# Editing a minibinder against the copper chaperone PCu(A)C

The target is the copper chaperone PCu(A)C from Alphaproteobacteria.

Target sequence: MRIVILLLIIFYSFTSHAHKFEAENMIIDHPWMKVFNNNGAGYFKIKNIGQTDIELLEVVSESVNNIEMHTIIMEEGVSKMRPIKGGVIVKAGESLEFKPMGYHLMFFDINEKLIEGELMNAYFRFKNSKDLLVKFKVESNKSSHEHEH

Starting binder sequence: QETEERHNIGGYTVYLHIREEPDDVYVKIRLVPNNGPLDEEDAEVLALYFLGQVLREYPDKELRFRVRLQ

Backbone model:
Amino acid sequence: MRIVILLLIIFYSFTSHAHKFEAENMIIDHPWMKVFNNNGAGYFKIKNIGQTDIELLEVVSESVNNIEMHTIIMEEGVSKMRPIKGGVIVKAGESLEFKPMGYHLMFFDINEKLIEGELMNAYFRFKNSKDLLVKFKVESNKSSHEHEH
Amino acid sequence: QETEERHNIGGYTVYLHIREEPDDVYVKIRLVPNNGPLDEEDAEVLALYFLGQVLREYPDKELRFRVRLQ
């Protein structure tokens, strides 16, 4: 009896590699981040599975002093990068992907040591929906990892 | 005003050229892997690191940039 309970608790802990974070009207898919010095960038896909538009107002984390949403407008040979100050709208039934050289999160002044392969907690705040806990996987930098030895 | 910077970080040599104008700041970034082939995803994220620093330094200017991967 007691051994089975312990194994269930341990088993649940080992299966918590979450790739999706869900609410009634949305899915946050494959949140990941990379870290350089005390800063980083974060990425995910947001899917609106509801009947009304959703507006992502901000992302916050106890592990990061300031998180900004940015967009990149790409033109041949020249790009512009702007902070998003009013929020990001995802229309009903649509998806938006945060990816390198597109929409992205900037993590400024990470205030704790983040370990590659582990998760960083963040809270997505929405205009007309409850906050959603999203866990970002901390990815390794292949080039830096190869040179540390 | 124009500045040029060279950084060695993340397994790359990064050449950063910044031209400040009254309403804009222009940034050219060239990333050269120190060893082995270029990893496009790592290089682009490293470019965002430098662009984020420029954006914070010039918060009232339009940031325009080019990234050159080698």

Every structure and outcome described here comes from computational prediction rather than measurement.

1. The first edit is Leu63Tyr, on the binder's fourth strand, where the leucine rests against target Met81 and shares a backbone hydrogen bond with it. The variant is expected to be a far weaker binder than the starting design, which remains the baseline. It cannot be placed reliably on the target. Possibly the larger, rigid ring does not fit where the two backbones pair.

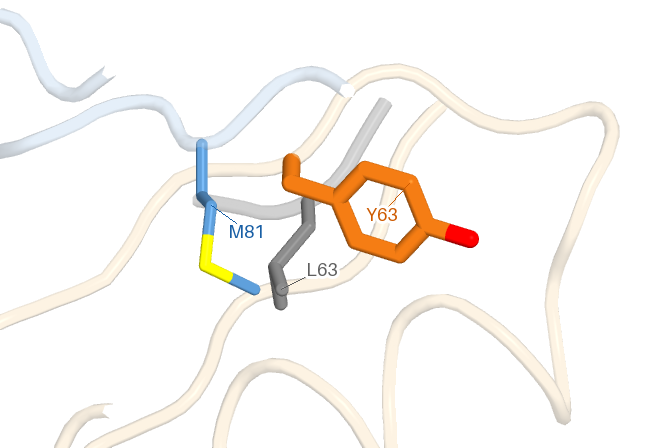
Leu63Tyr beside target Met81, with the old side chain in gray, the new one in orange and the target in blue. Throughout, dashed lines are the polar contacts of just the one model drawn; only those that persist from model to model count as bonds in the text.

2. Arg64Ala changes the next residue along, an arginine that lies against target Val78 and Lys80, close to the lysine's positive charge. A stronger binder is expected, and this design becomes the baseline. Ala64 only grazes target Val78, Ser79 and Lys80, while binder Glu62 now sits near the like charge of target Glu75. Relief of the repulsion from Lys80 probably outweighs the lost packing.

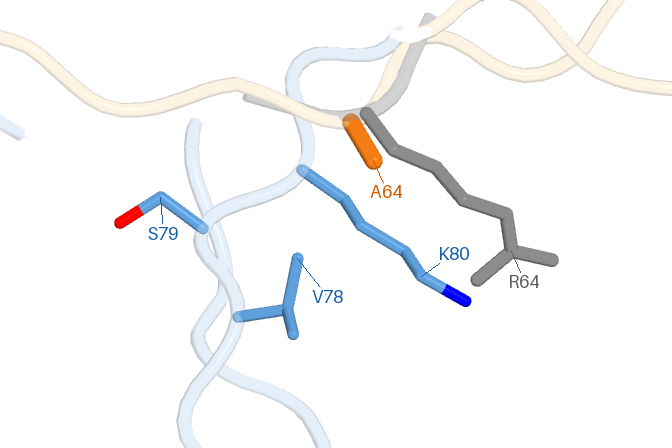
Arg64Ala with target Val78, Ser79 and Lys80.

3. Leu51Tyr replaces a leucine on the binder's first helix that contacts target Met81. The result is expected to be a much weaker binder, so the baseline stands. The tyrosine hardly engages Met81. Binder Gln53 gains a hydrogen bond to target Asn39, but binder Ile9 and Leu55 lose contact with target Asn37 and Pro83, respectively. A flat ring seems a poor substitute for leucine against this methionine.

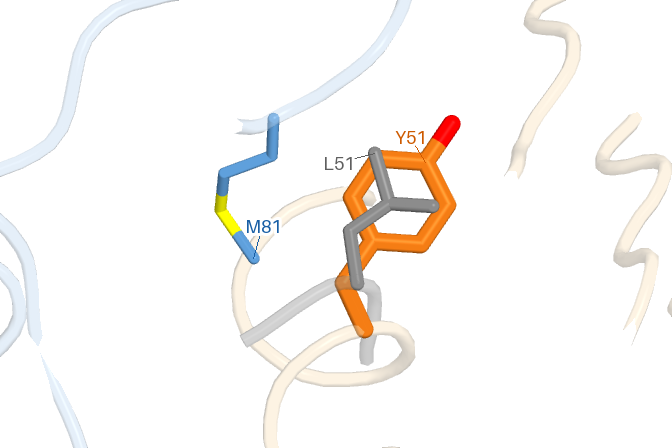
Leu51Tyr next to target Met81.

4. Leu51Lys puts a flexible, charged side chain in place of the same leucine on target Met81. This design is expected to be a weaker binder and is set aside. The lysine still meets Met81, and binder Arg56 gains a salt bridge to target Asp109, but binder Leu55 comes away from target His70 and Pro83. Lysine's aliphatic stem may partly mimic leucine, while its charge is less welcome at a nonpolar contact.

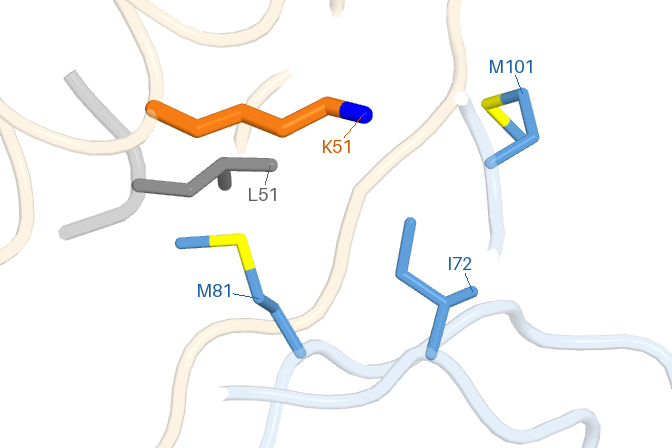
Leu51Lys with target Ile72, Met81 and Met101.

5. Leu51Trp exchanges that leucine, still against target Met81 in the baseline, for the largest aromatic side chain. The expectation is a far weaker binder, and Leu51 stays. The indole reaches target His70, Met81 and Met106, but the binder shifts, separating its Val45 from target Tyr43 and its Leu55 from His70. Taken with the tyrosine, this suggests that bulk here disturbs the surrounding fit, even when it adds local contacts.

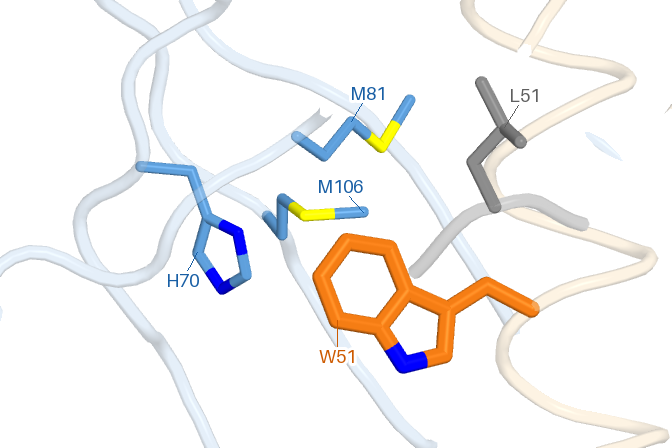
Leu51Trp with target His70, Met81 and Met106.

6. Phe65Glu alters the fourth strand, where the phenylalanine sits against target Ile72, Ser79, Lys80 and Met81 and makes a backbone hydrogen bond with Ser79. The variant is expected to be a much weaker binder and is dropped. No dependable arrangement of the complex emerges. The likely cause is the loss of a large hydrophobic anchor, with a carboxylate left facing isoleucine and methionine.

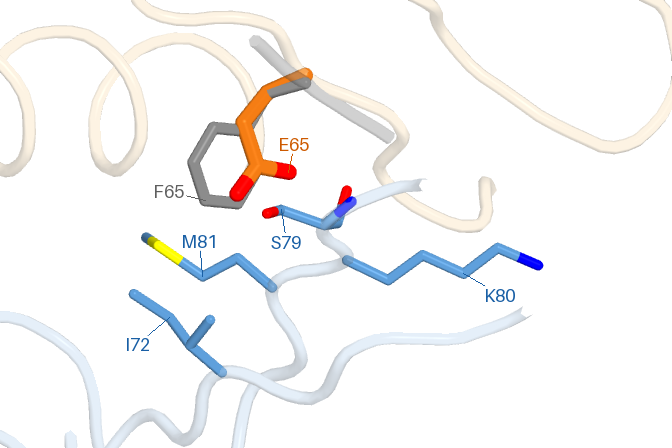
Phe65Glu, with the variant laid onto the earlier design's pose, beside target Ile72, Ser79, Lys80 and Met81.

7. Phe65Gln substitutes a neutral amide for the same ring on target Ile72 and the stretch from Ser79 to Met81. A far weaker binder is again expected, leaving the baseline unchanged. The binder's position is once more uncertain. Since glutamine is uncharged, charge alone is unlikely to explain the previous step, and the missing ring is the common factor.

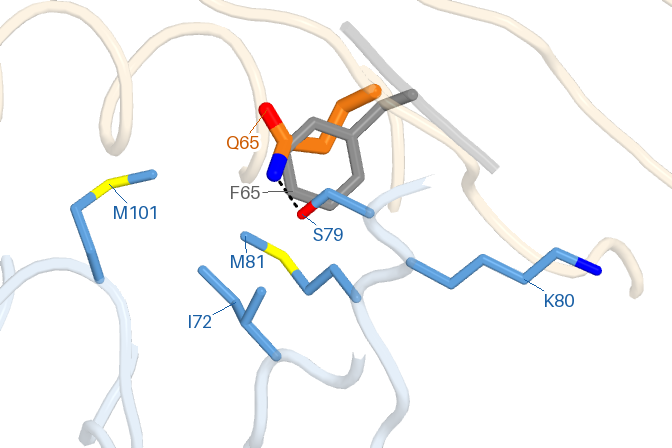
Phe65Gln with target Ile72, Ser79, Lys80, Met81 and Met101.

8. Glu41Asn shortens and neutralizes a first-helix residue that only brushes target Lys34 in the baseline. This design is expected to be a stronger binder, and the edit is carried forward alongside Ala64. Asn41 lies against Lys34 and hydrogen-bonds to it. The lysine's salt bridge passes from binder Asp42 to binder Glu44, and binder Tyr12 and Asp42 pick up target Phe36. The gain could come from the new hydrogen bond or from this wider rearrangement.

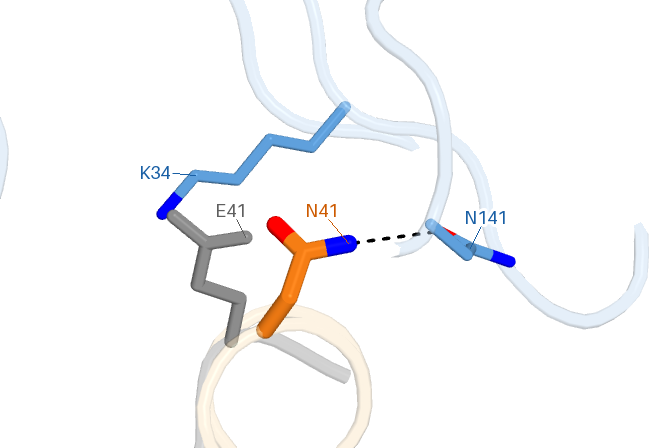
Glu41Asn, with the old binder laid onto the new pose, beside target Lys34 and Asn141.

9. Phe65Leu places a smaller hydrophobic side chain where the ring contacts target Ile72, Ser79, Lys80 and Met81. It is expected to give a far weaker binder, so Phe65 is retained. The leucine preserves the backbone hydrogen bond to Ser79 and the contacts with Ser79 and Met81, but loses Ile72 and Lys80. Hydrophobicity apparently suffices to keep the strand in place, while covering the whole patch takes something of phenylalanine's size and shape.

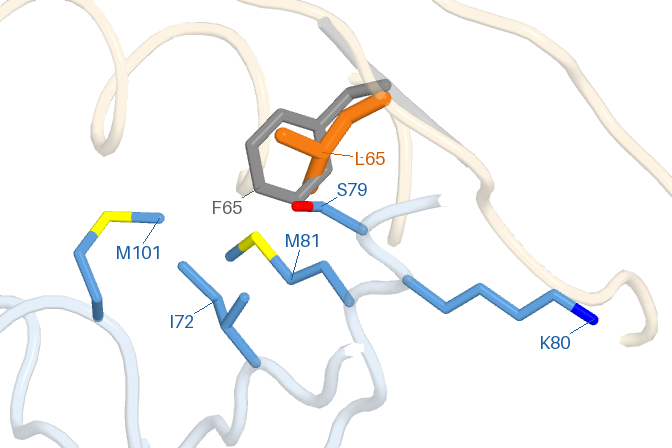
Phe65Leu with target Ile72, Ser79, Lys80, Met81 and Met101.

10. Ala64Tyr enlarges the alanine that lightly touches target Val78, Ser79 and Lys80. A weaker binder is expected, and the baseline keeps its alanine. The tyrosine lies on Val78 and Lys80 and hydrogen-bonds to target Glu75. However, the binder moves, and among other changes its Asn41 loses target Lys34 and its Tyr12 loses target Phe36. The local gains seem to be paid for elsewhere in the interface.

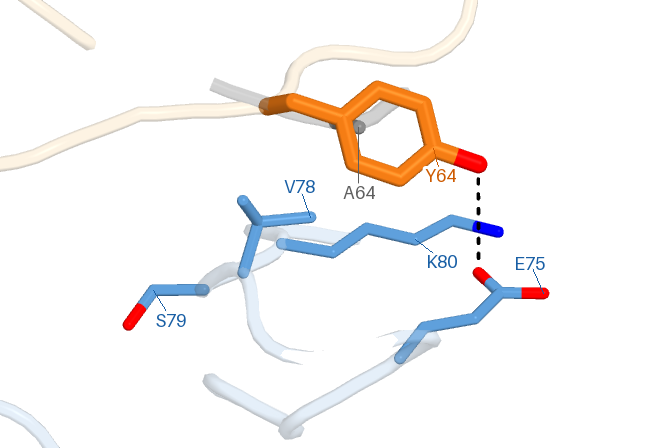
Ala64Tyr with target Glu75, Val78, Ser79 and Lys80.

11. Phe65Glu is now made on the baseline carrying Asn41, where the ring still covers target Ile72, Ser79, Lys80 and Met81. As in step 6, the variant is expected to be a much weaker binder and is discarded. It again has no reliable placement, which suggests that the change near target Lys34 cannot make up for losing this anchor.

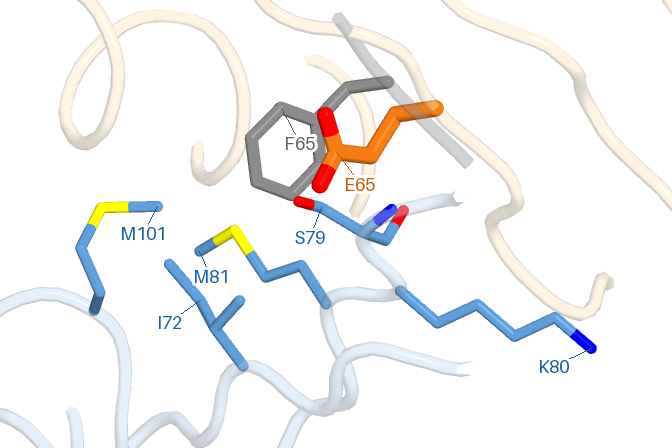
Phe65Glu with target Ile72, Ser79, Lys80, Met81 and Met101.

12. Leu48Asp puts a short acidic side chain on the first helix, replacing a leucine that leans on target His104. The design is expected to be a far stronger binder and becomes the baseline. Asp48 hydrogen-bonds to target Tyr43 and the backbone of Met101, and fits against Pro100, Met101 and His104. The binder shifts, restoring the salt bridge from its Asp42 to target Lys34 while its Asn41 gives up the hydrogen bond to that lysine. The carboxylate probably satisfies hydrogen-bond donors that leucine cannot use.

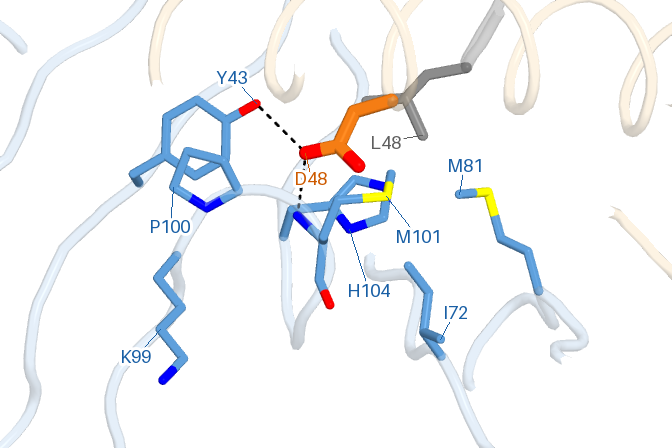
Leu48Asp among target residues including Tyr43, Pro100, Met101 and His104.

13. Gly10Ile adds a branched side chain to a binder loop, at a glycine in glancing contact with target Phe36 and Asn141. The variant is expected to be a far weaker binder and is not kept. Ile10 finds no consistent partner, and binder Ile9 and Ala47 lose target Phe36 and Met101, respectively. The loop may need a backbone conformation that favors glycine, though the contacts alone do not explain so large an effect.

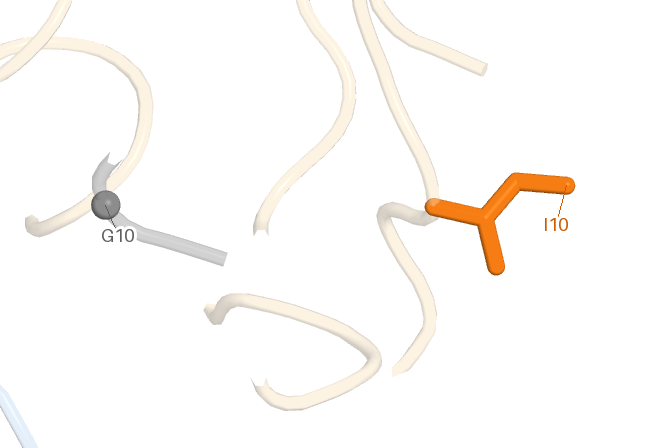
Gly10Ile, with the old binder laid onto the new pose and no target residue near enough to be drawn.

14. Leu55Asn makes a polar residue of the first-helix leucine that touches target His70, Met81, Arg82 and Pro83. Binding is expected to be about the same, and the baseline stays as it is. The asparagine holds on to Met81 and Pro83 but not to His70 or Arg82. Those lost contacts presumably contribute little, despite the leucine's broad footprint.

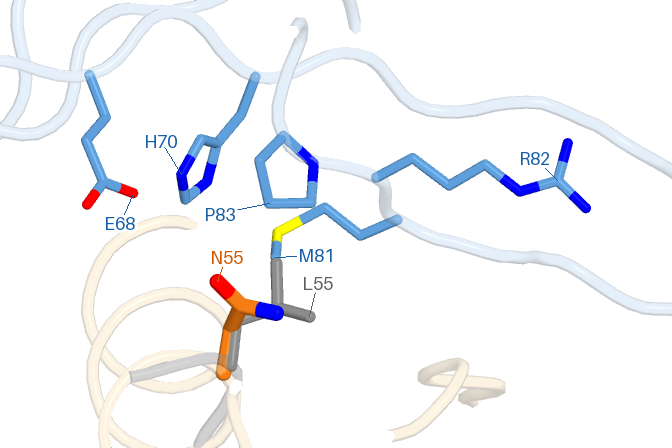
Leu55Asn with target Glu68, His70, Met81, Arg82 and Pro83.

15. Asp48Asn removes the charge from the aspartate that hydrogen-bonds to target Tyr43 and the Met101 backbone and contacts Pro100, Met101 and His104. This is expected to be a weaker binder, so Asp48 remains. The asparagine keeps the Tyr43 bond and the His104 contact but loses Pro100 and Met101, including the backbone bond. Because the two side chains are nearly the same size, the difference likely lies in the carboxylate, which is charged and accepts hydrogen bonds at both oxygens.

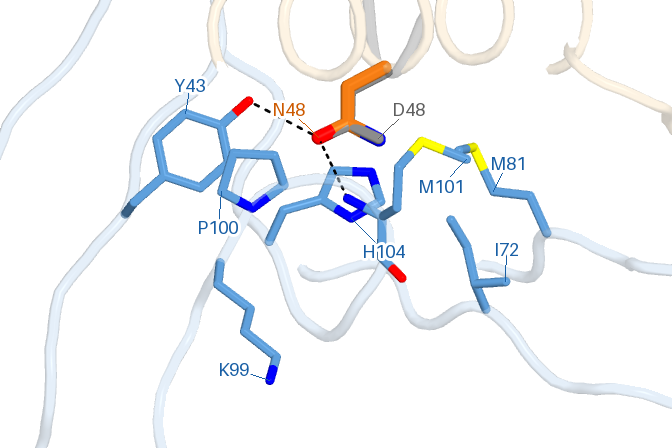
Asp48Asn among target residues including Tyr43, Pro100, Met101 and His104.

16. Arg56His replaces a first-helix arginine that rests on target Phe108 and forms a salt bridge with Asp109. The variant is expected to be a comparable binder, and the baseline keeps Arg56. The histidine stays on Phe108 and hydrogen-bonds to target Glu68, while binder Tyr49 gains a hydrogen bond to the backbone of target Phe36. These new bonds may offset the missing salt bridge.

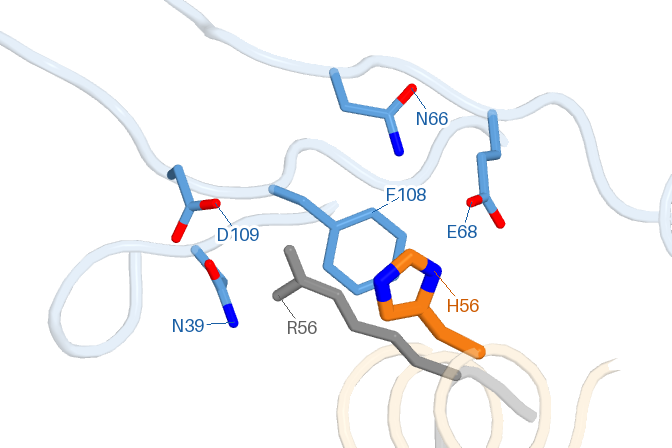
Arg56His with target Asn39, Asn66, Glu68, Phe108 and Asp109.

17. Glu62Met changes a fourth-strand glutamate that contacts target Lys80, forms a salt bridge with Arg82 and lies near the like charge of Glu75. The design is expected to be neither a stronger nor a weaker binder to any clear degree, and the edit is not adopted. The methionine simply lies against Arg82. Removing the charge takes away both an attraction and a repulsion, which plausibly cancel.

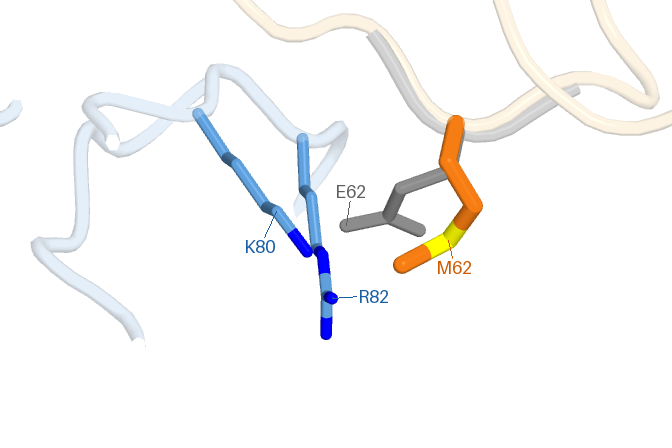
Glu62Met with target Lys80 and Arg82.

The best design overall is the baseline from step 12, carrying Glu41Asn, Leu48Asp and Arg64Ala. It is expected to be a far stronger binder than the starting design, and its interface is predicted with confidence.

Final binder sequence: QETEERHNIGGYTVYLHIREEPDDVYVKIRLVPNNGPLDENDAEVLADYFLGQVLREYPDKELAFRVRLQ

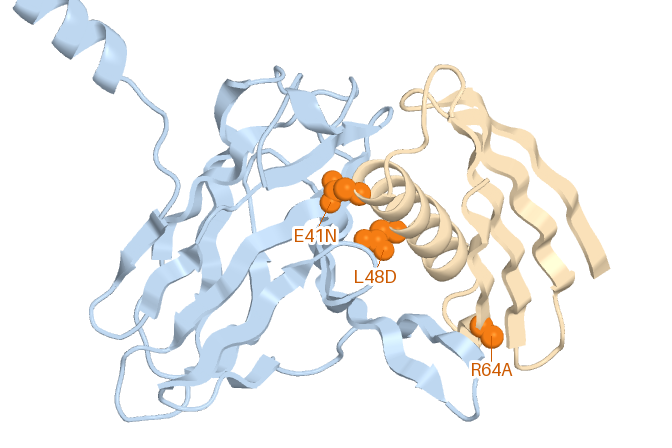
The whole final complex, with the target in pale blue, the binder in pale orange and the side chains that differ from the start as orange spheres.

Against this target, the predictions favor a binder that pairs a strand with the backbone of target Ser79 and Met81 and lays a helix across the neighboring surface. On the binder strand, they favor phenylalanine at 65, reaching target Ile72 and Met81, over leucine or a polar residue, and leucine at 63 over tyrosine. Position 64 does best with small, neutral alanine, which avoids both a positive charge beside target Lys80 and the shift that accompanies a large ring.

On the binder helix, the largest predicted gain comes from aspartate at 48, bonding to target Tyr43 and the Met101 backbone, a role that an amide fills only in part. Leucine is preferred at 51, against target Met81, where aromatic rings and lysine are best avoided. Asparagine is favored over glutamate at 41, although in the final complex it touches target His149, and binder Asp42 is the one bridging to Lys34. Binder Ile9, Val45, Leu46 and Tyr49 gather around target Phe36, but their importance is untested. The loop glycine at 10 is strongly favored over isoleucine. Binder positions 55, 56 and 62 each accept the one substitution tried with little change in predicted binding, so they appear to offer the most freedom.